The target is glycine cleavage system H protein from unclassified Gammaproteobacteria.

Target sequence: MRTLYYTEEHEWVAVDGEKATIGVTDFAQQQLGDIVFIDLPEIGEQLTNDQEAAVIESVKAAGEIKSPIEGEVIAINEMLAETPETINKDPMGDGWCFILRIKDYGEIANLLDEASYKALIQD

Starting nanobody, numbered sequentially along the chain: EVQLVESGGGVVQPGGSLRLSCVASRIDLSTGVPAWYRQTPGNQRDWLATILPKGDLFYADSVKGRFTVSRDNAKNTVYLQMNSLRPEDTALYYCRDDLNDYWGQGTLVTVSS

In silico complex, binder last:
Amino acid sequence: MRTLYYTEEHEWVAVDGEKATIGVTDFAQQQLGDIVFIDLPEIGEQLTNDQEAAVIESVKAAGEIKSPIEGEVIAINEMLAETPETINKDPMGDGWCFILRIKDYGEIANLLDEASYKALIQD
Amino acid sequence: EVQLVESGGGVVQPGGSLRLSCVASRIDLSTGVPAWYRQTPGNQRDWLATILPKGDLFYADSVKGRFTVSRDNAKNTVYLQMNSLRPEDTALYYCRDDLNDYWGQGTLVTVSS
Repeated sequence: MRTLYYTEEHEWVAVDGEKATIGVTDFAQQQLGDIVFIDLPEIGEQLTNDQEAAVIESVKAAGEIKSPIEGEVIAINEMLAETPETINKDPMGDGWCFILRIKDYGEIANLLDEASYKALIQD
Repeated sequence: EVQLVESGGGVVQPGGSLRLSCVASRIDLSTGVPAWYRQTPGNQRDWLATILPKGDLFYADSVKGRFTVSRDNAKNTVYLQMNSLRPEDTALYYCRDDLNDYWGQGTLVTVSS
């Protein structure tokens, strides 16, 4: 079973046991527009909280996905290299970006739950 | 001085149950991130379960469905209910506040026939 958390920078974090899956929210992909490229982290890379993990580019802008927690990258969604528009079509599902092995569950306590995130994006 | 004190360990047969307690003093566990770990000789401590301040619960795959973490904020205490115990659950069990990095001394659980 996975539990969803969010950042103020519009990343989602799905926690399931020792793993966290990271992507951008539906709000984020709407703000970015048509996504044409993503540069994903390397498997085995050790990320710290708030470290730039990926670069996402749309027809309008470039942005970054920062790691919301400390962890080791254990998987990346390699299909996004060929079909980055999957992030637009299914940002919270098939458009996932990378998976971390969680090192410190204390950092998850600082993330937004769904209710808090919905409040953030509707104001 | 901040203290986390585990208790409730002992010897139990396979399939049995134990309930561990972790009582904190000079730190408020309700605002921390209490977690349970275990360690066998010669190995690193393994994470088992965590409860967040808002009540979200996380479990390692090895104990999911058998162990339950809970908290009693009035007693500043965190519990680990361990059911369907197996010989491989034999270990020294530790309480930790993951947010503030405090550890208890551990309580020994032995599962043997």

All structures here are computed, as is every verdict on whether a substitution helps, harms or preserves binding; nothing is measured.

## Candidate 1: D56V

The nanobody's D56, in CDR2, becomes valine, trading a negative charge for a small hydrophobic branch. The starting design has no reliable placement on the target, so the aspartate has no contacts to describe. The candidate scores below the start. It cannot be placed reliably either, which leaves the drop unexplained, and the starting design remains the baseline.

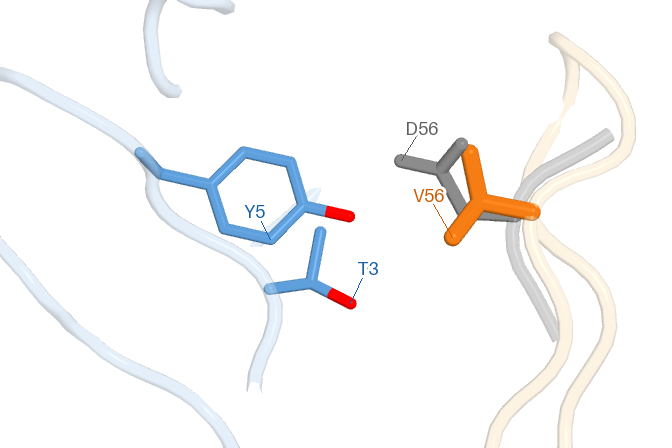
D56V near target T3 and Y5, with the old side chain in gray, the new one in orange and target residues in blue. Here and below, any dashes link polar atoms that lie close in one sampled model; the text goes by what most predictions agree on, which may be fewer bonds.

## Candidate 2: D98E

In CDR3, D98 also has no dependable contacts. Glutamate keeps its charge and adds one methylene group.

This candidate scores above the baseline, and the nanobody now settles into a defined position. E98 forms a hydrogen bond to the backbone of target Y105, although it also lies near the negative charge of target D104. The extra reach probably allows a contact worth more than that repulsion costs. D98E is carried forward.

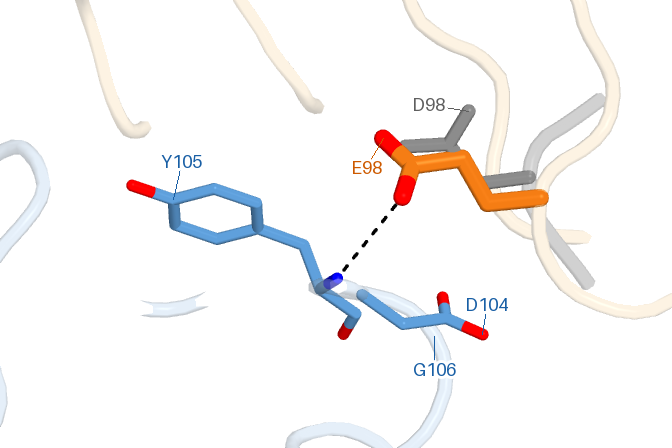
D98E beside target D104, Y105 and G106.

## Candidate 3: F58I

The CDR2 residue F58 rests against Y5 and V15, both in target strands, and against Y105 in a target helix. Replacing it with isoleucine gives a design that scores far below the baseline and loses its defined position. Isoleucine is hydrophobic too, so the missing ingredient may be the ring's flat shape.

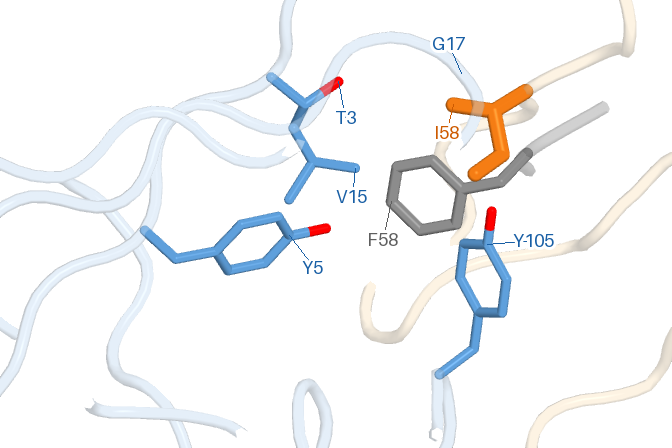
F58I among target residues including Y5, V15 and Y105.

## Candidate 4: E98N

Asparagine replaces the binder's E98, which hydrogen-bonds to the target's Y105 backbone and sits near its D104. The result scores below the baseline, with no trustworthy model of the complex. A neutral amide removes the charge conflict, but it is as short as the original aspartate and may not reach the backbone.

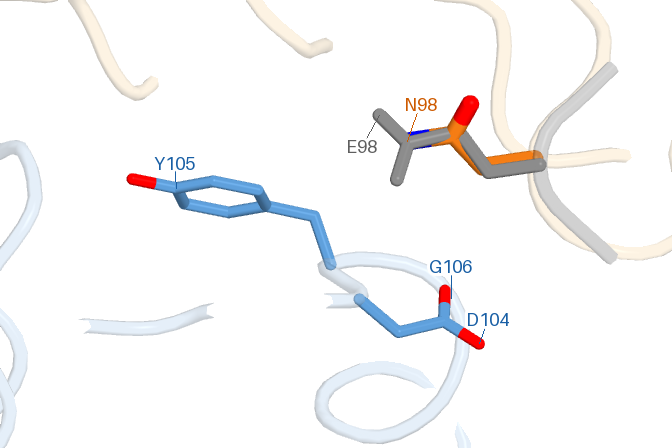
E98N with target D104, Y105 and G106.

## Candidate 5: V33S

V33, in CDR1, lies against target G106, a helix position with no side chain to cover it. With serine in place of the valine, the candidate scores below the baseline and its placement becomes uncertain. A small polar group is probably a poorer cover for this spot than valine's two methyl groups.

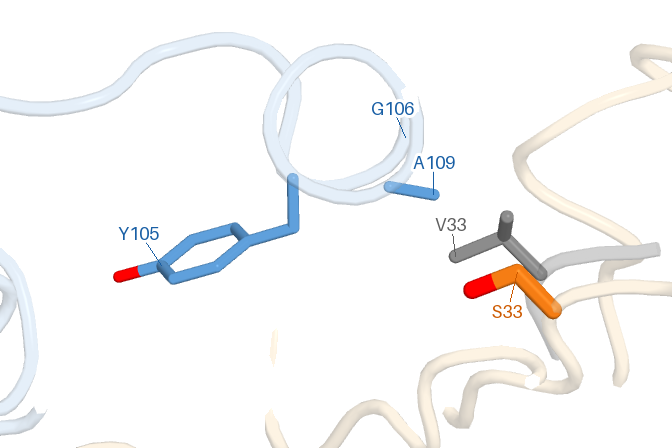
V33S near target Y105, G106 and A109.

## Candidate 6: F58L

Leucine takes the place of the binder's F58, the ring touching target Y5, V15 and Y105. The design scores far below the baseline, and no clear binding arrangement emerges. Leucine branches farther from the backbone than isoleucine does, yet suffers likewise, suggesting that the branch point is not the main problem.

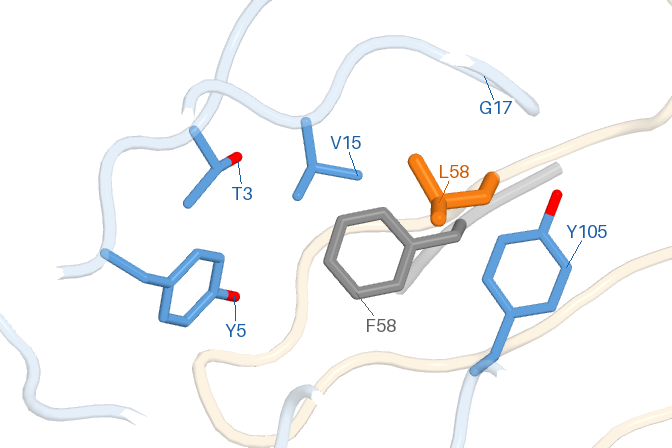
F58L with nearby target residues, including Y5, V15 and Y105.

## Candidate 7: E98V

This substitution removes both the charge that binder E98 holds near target D104 and the group that bonds to the target's Y105 backbone. The valine version scores below the baseline and lacks a reliable position. Its side chain is short and cannot hydrogen-bond, losses that apparently outweigh any relief from repulsion.

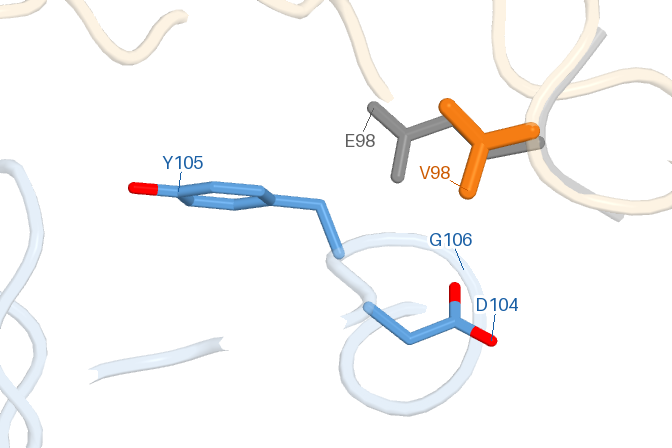
E98V alongside target D104, Y105 and G106.

## Candidate 8: F58Y

Tyrosine adds a hydroxyl to the binder's F58, where the ring meets target Y5, V15 and Y105. The candidate scores far below the baseline, and the complex is no longer well defined. An aromatic ring alone is evidently not enough. The hydroxyl may make the side chain too long, or end up buried without a partner.

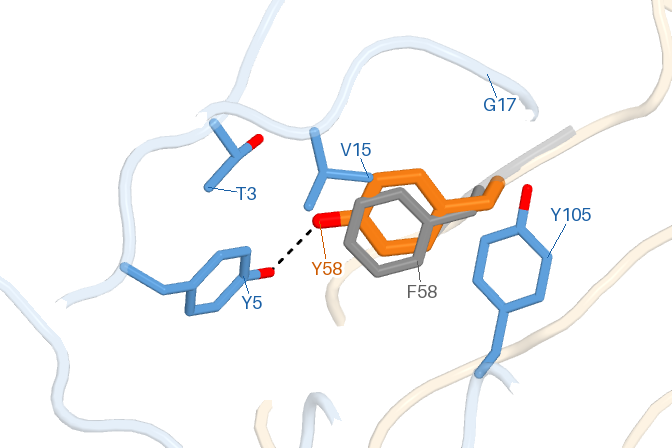
F58Y amid target residues including Y5, V15, G17 and Y105.

## Candidate 9: L99K

L99, in CDR3, only grazes target G106. Changing it to lysine yields a design that scores above the baseline. K99 makes no consistent contact with the target, so the interface does not explain the gain, though a charged residue may suit an exposed position better than leucine. L99K joins D98E in the baseline.

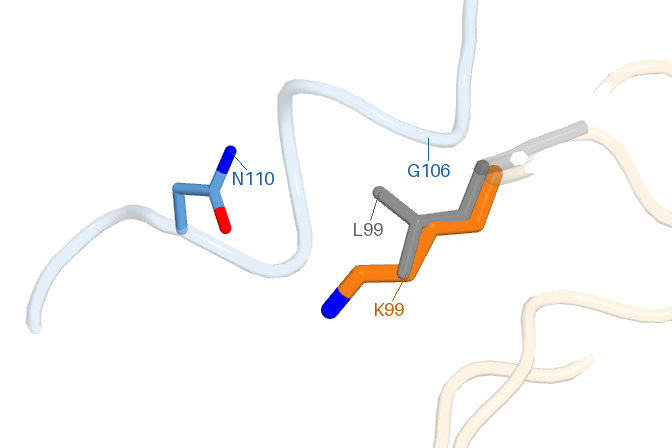
L99K shown with target G106 and N110.

## Candidate 10: Y59F

The CDR2 residue Y59 brushes G17 in a target loop, and phenylalanine removes only its hydroxyl. The candidate scores about level with the baseline. F59 keeps the same faint contact, suggesting that the hydroxyl contributes little. The baseline retains tyrosine.

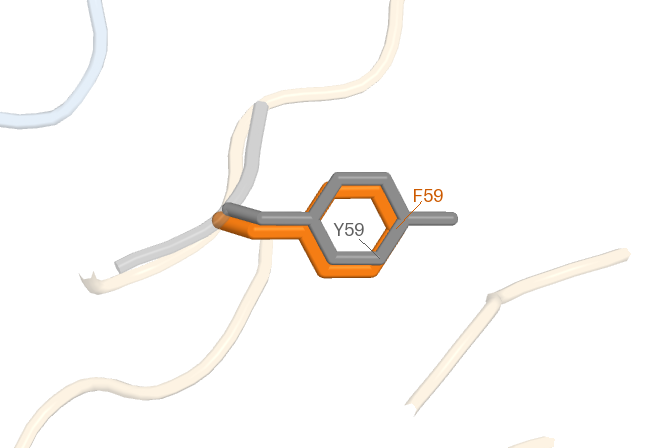
Y59F, with no target residue close enough to be drawn.

## Candidate 11: F58V

Valine offers a much smaller side chain where the binder's F58 spans target Y5, V15 and Y105. This version scores far below the baseline and has no dependable placement. Like isoleucine and leucine, valine lacks a flat face, and it probably leaves a gap as well.

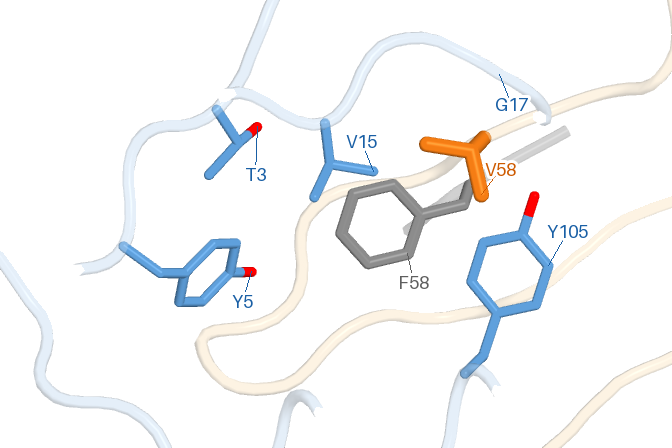
F58V and surrounding target residues, including Y5, V15 and Y105.

## Candidate 12: V33Y

The binder's V33, sitting against target G106, becomes a bulky tyrosine. The design scores far below the baseline.

Y33 touches both G106 and A109 on the target, but other contacts shift. Binder L52 leaves target Y5 and picks up target I108, while binder E98 loses its hydrogen bond to the target's Y105 backbone. The large ring seems to win local contact by pushing the rest of the interface out of register.

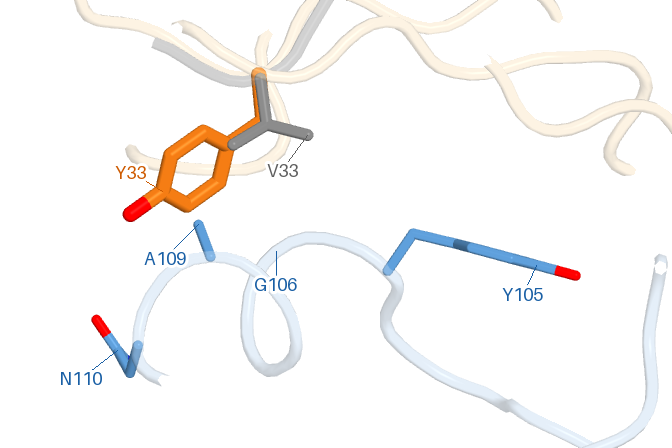
V33Y next to target Y105, G106, A109 and N110.

## Candidate 13: L52F

In CDR2, L52 bridges the target's strand residue Y5 and helix residue A109. With phenylalanine there, the nanobody scores far below the baseline and no longer finds a clear position. The larger, more rigid side chain may not fit the space that leucine fills.

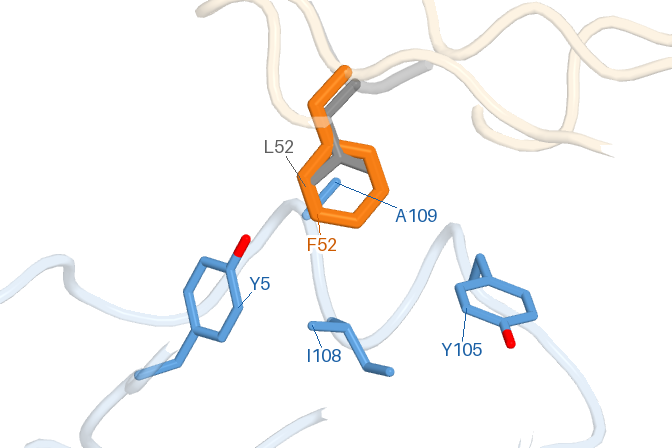
L52F with target Y5, Y105, I108 and A109.

## Candidate 14: F58H

Histidine brings a smaller, polar ring to the site where binder F58 contacts target Y5, V15 and Y105. The candidate scores above the baseline.

H58 still lies against target Y5 and V15, and adds a hydrogen bond to Y5. Elsewhere, binder E98 exchanges its backbone hydrogen bond for packing against target G106. The binder's V33 and T50 loosen their contacts with target G106 and Y105, respectively, and its D61 approaches the like-charged target D16.

Histidine plausibly overcomes these costs because it stays flat, unlike the aliphatic replacements, and offers a polar group without tyrosine's length. F58H is carried forward.

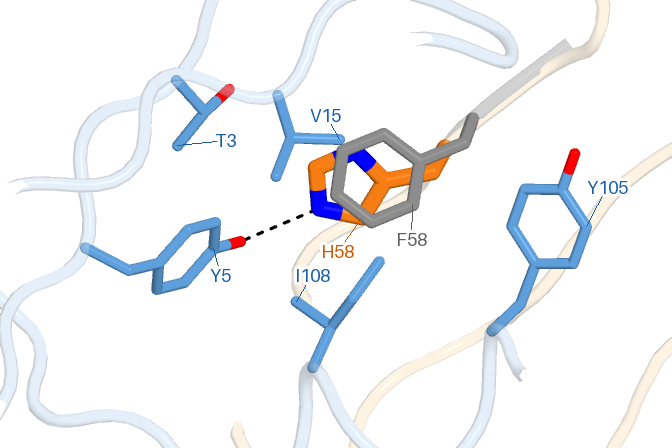
F58H among target T3, Y5, V15, Y105 and I108.

## Candidate 15: T50S

T50, in CDR2, now only skims target Y105. Serine keeps its hydroxyl and drops its methyl group. The result scores far below the baseline.

S50 does settle against target Y105, but packing is lost between binder L52 and target A109, binder H58 and target Y5, and binder E98 and target G106. Threonine's methyl may act as a spacer or support that keeps those contacts aligned.

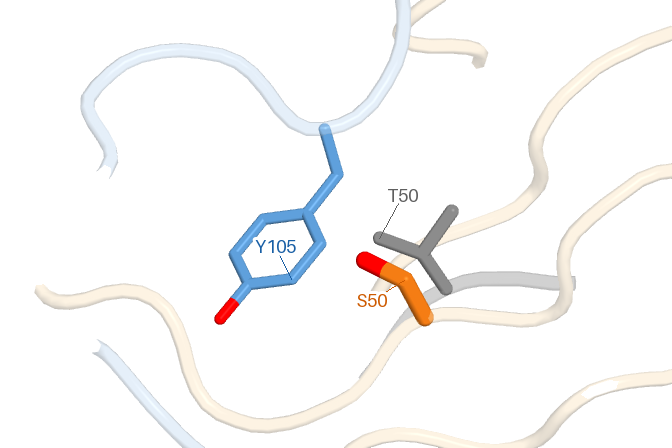
T50S beside target Y105.

## Candidate 16: V33I

Isoleucine adds one carbon to binder V33, which in this baseline lightly touches target G106 and A109. The candidate scores below the baseline. I33 presses against target G106, while binder E98 loses its packing on that same glycine. Even a little extra bulk here seems to displace a useful neighbor.

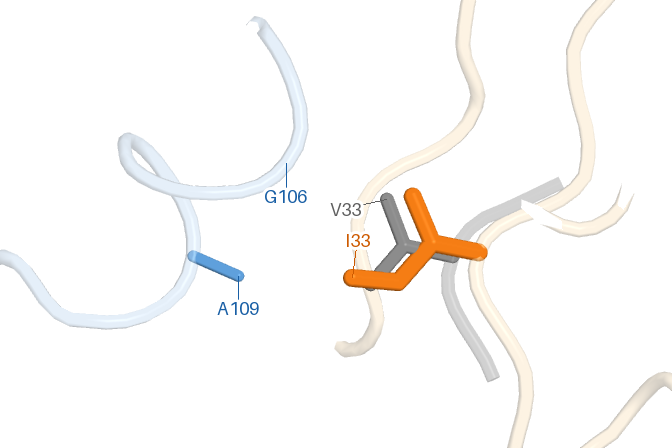
V33I near target G106 and A109.

## Candidate 17: E98I

The binder's E98 now rests on target G106, still close to target D104. Substituting isoleucine produces a design that scores far below the baseline, with no reliable arrangement on the target. Although glutamate's contact here is packing, a branched hydrophobic residue cannot stand in for it, perhaps because reach and a polar tip both matter.

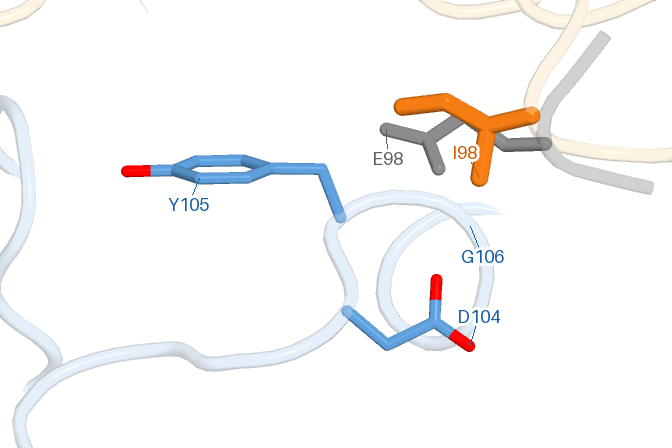
E98I with target D104, Y105 and G106.

## Candidate 18: Y59I

Isoleucine replaces binder Y59, whose contact with target G17 is marginal. This design scores above the baseline. I59 touches that glycine just as lightly, but its neighbor H58 gains packing against target I108. The benefit is probably indirect: a side chain branched near the backbone may adjust how H58 is presented, in a way that phenylalanine does not. Y59I enters the baseline.

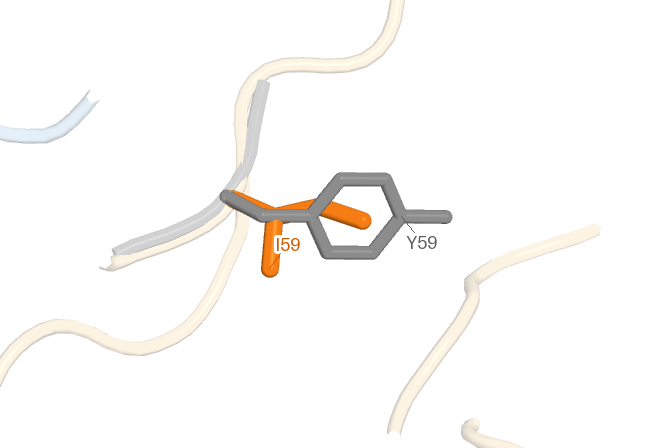
Y59I, with no target residue near enough to appear.

## Candidate 19: T50Y

The binder's T50, in glancing contact with target Y105, grows into a tyrosine. The candidate scores far below the baseline.

Y50 lies against target G17, Y105 and I108 and hydrogen-bonds to the G17 backbone. Binder V33 and P53 also gain packing, on target G106 and A109 respectively. However, binder H58 switches its hydrogen bond from target Y5 to the G17 backbone and stops packing against target Y5 and I108. The added contacts apparently cannot make up for dislodging the histidine.

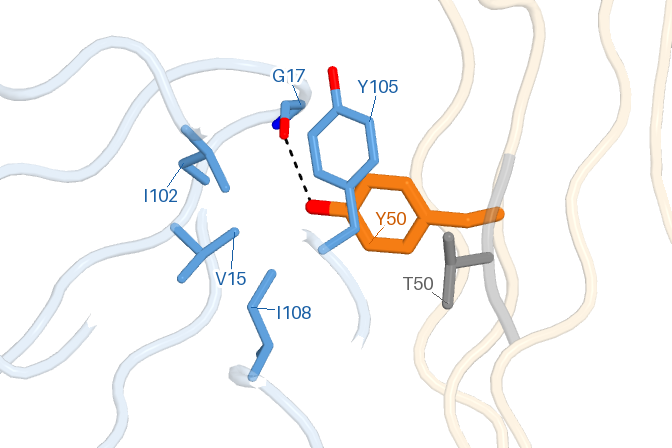
T50Y among target V15, G17, I102, Y105 and I108.

## What this target wants from a binder

The best design is candidate 18, which combines F58H, Y59I, D98E and L99K. It scores far above the starting nanobody, and its interface is predicted with confidence.

Final sequence: EVQLVESGGGVVQPGGSLRLSCVASRIDLSTGVPAWYRQTPGNQRDWLATILPKGDLHIADSVKGRFTVSRDNAKNTVYLQMNSLRPEDTALYYCRDEKNDYWGQGTLVTVSS

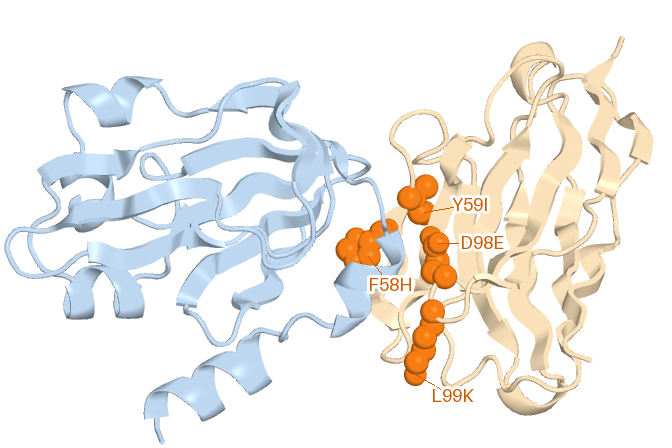
The whole final complex, with the target in pale blue, the binder in pale orange and the side chains that differ from the start as orange spheres.

The predictions favor a binder whose CDR2 fits closely over the target's strand residues Y5 and V15 and helix residues I108 and A109. Binder position 58 calls for a compact, flat ring, preferably histidine, which both packs and hydrogen-bonds to target Y5. Binder D56 bonds to that same tyrosine, and a leucine at binder position 52 covers target Y5, I108 and A109.

In CDR3, glutamate is the favored residue at position 98, lying against target G106 despite the nearby target D104. Lysine at binder position 99 and isoleucine at 59 are preferred even though they have little or no direct contact.

Several untested binder residues complete the modelled interface. Framework W47 lies against target G17, E18 and Y105, while binder K54 and K64 form salt bridges with target D113 and D16, respectively. Binder D61 makes a backbone hydrogen bond to target E18, although its charge sits near those of target D16 and E18.

On the binder, the predictions argue against aliphatic residues or tyrosine at 58, shorter side chains at 98, phenylalanine at 52 and valine at 56. They also favor keeping V33 and T50, where both smaller and larger replacements score below the baseline. At those two positions, every gain in local contact comes with losses elsewhere, so preserving the overall fit appears to matter more than adding bulk.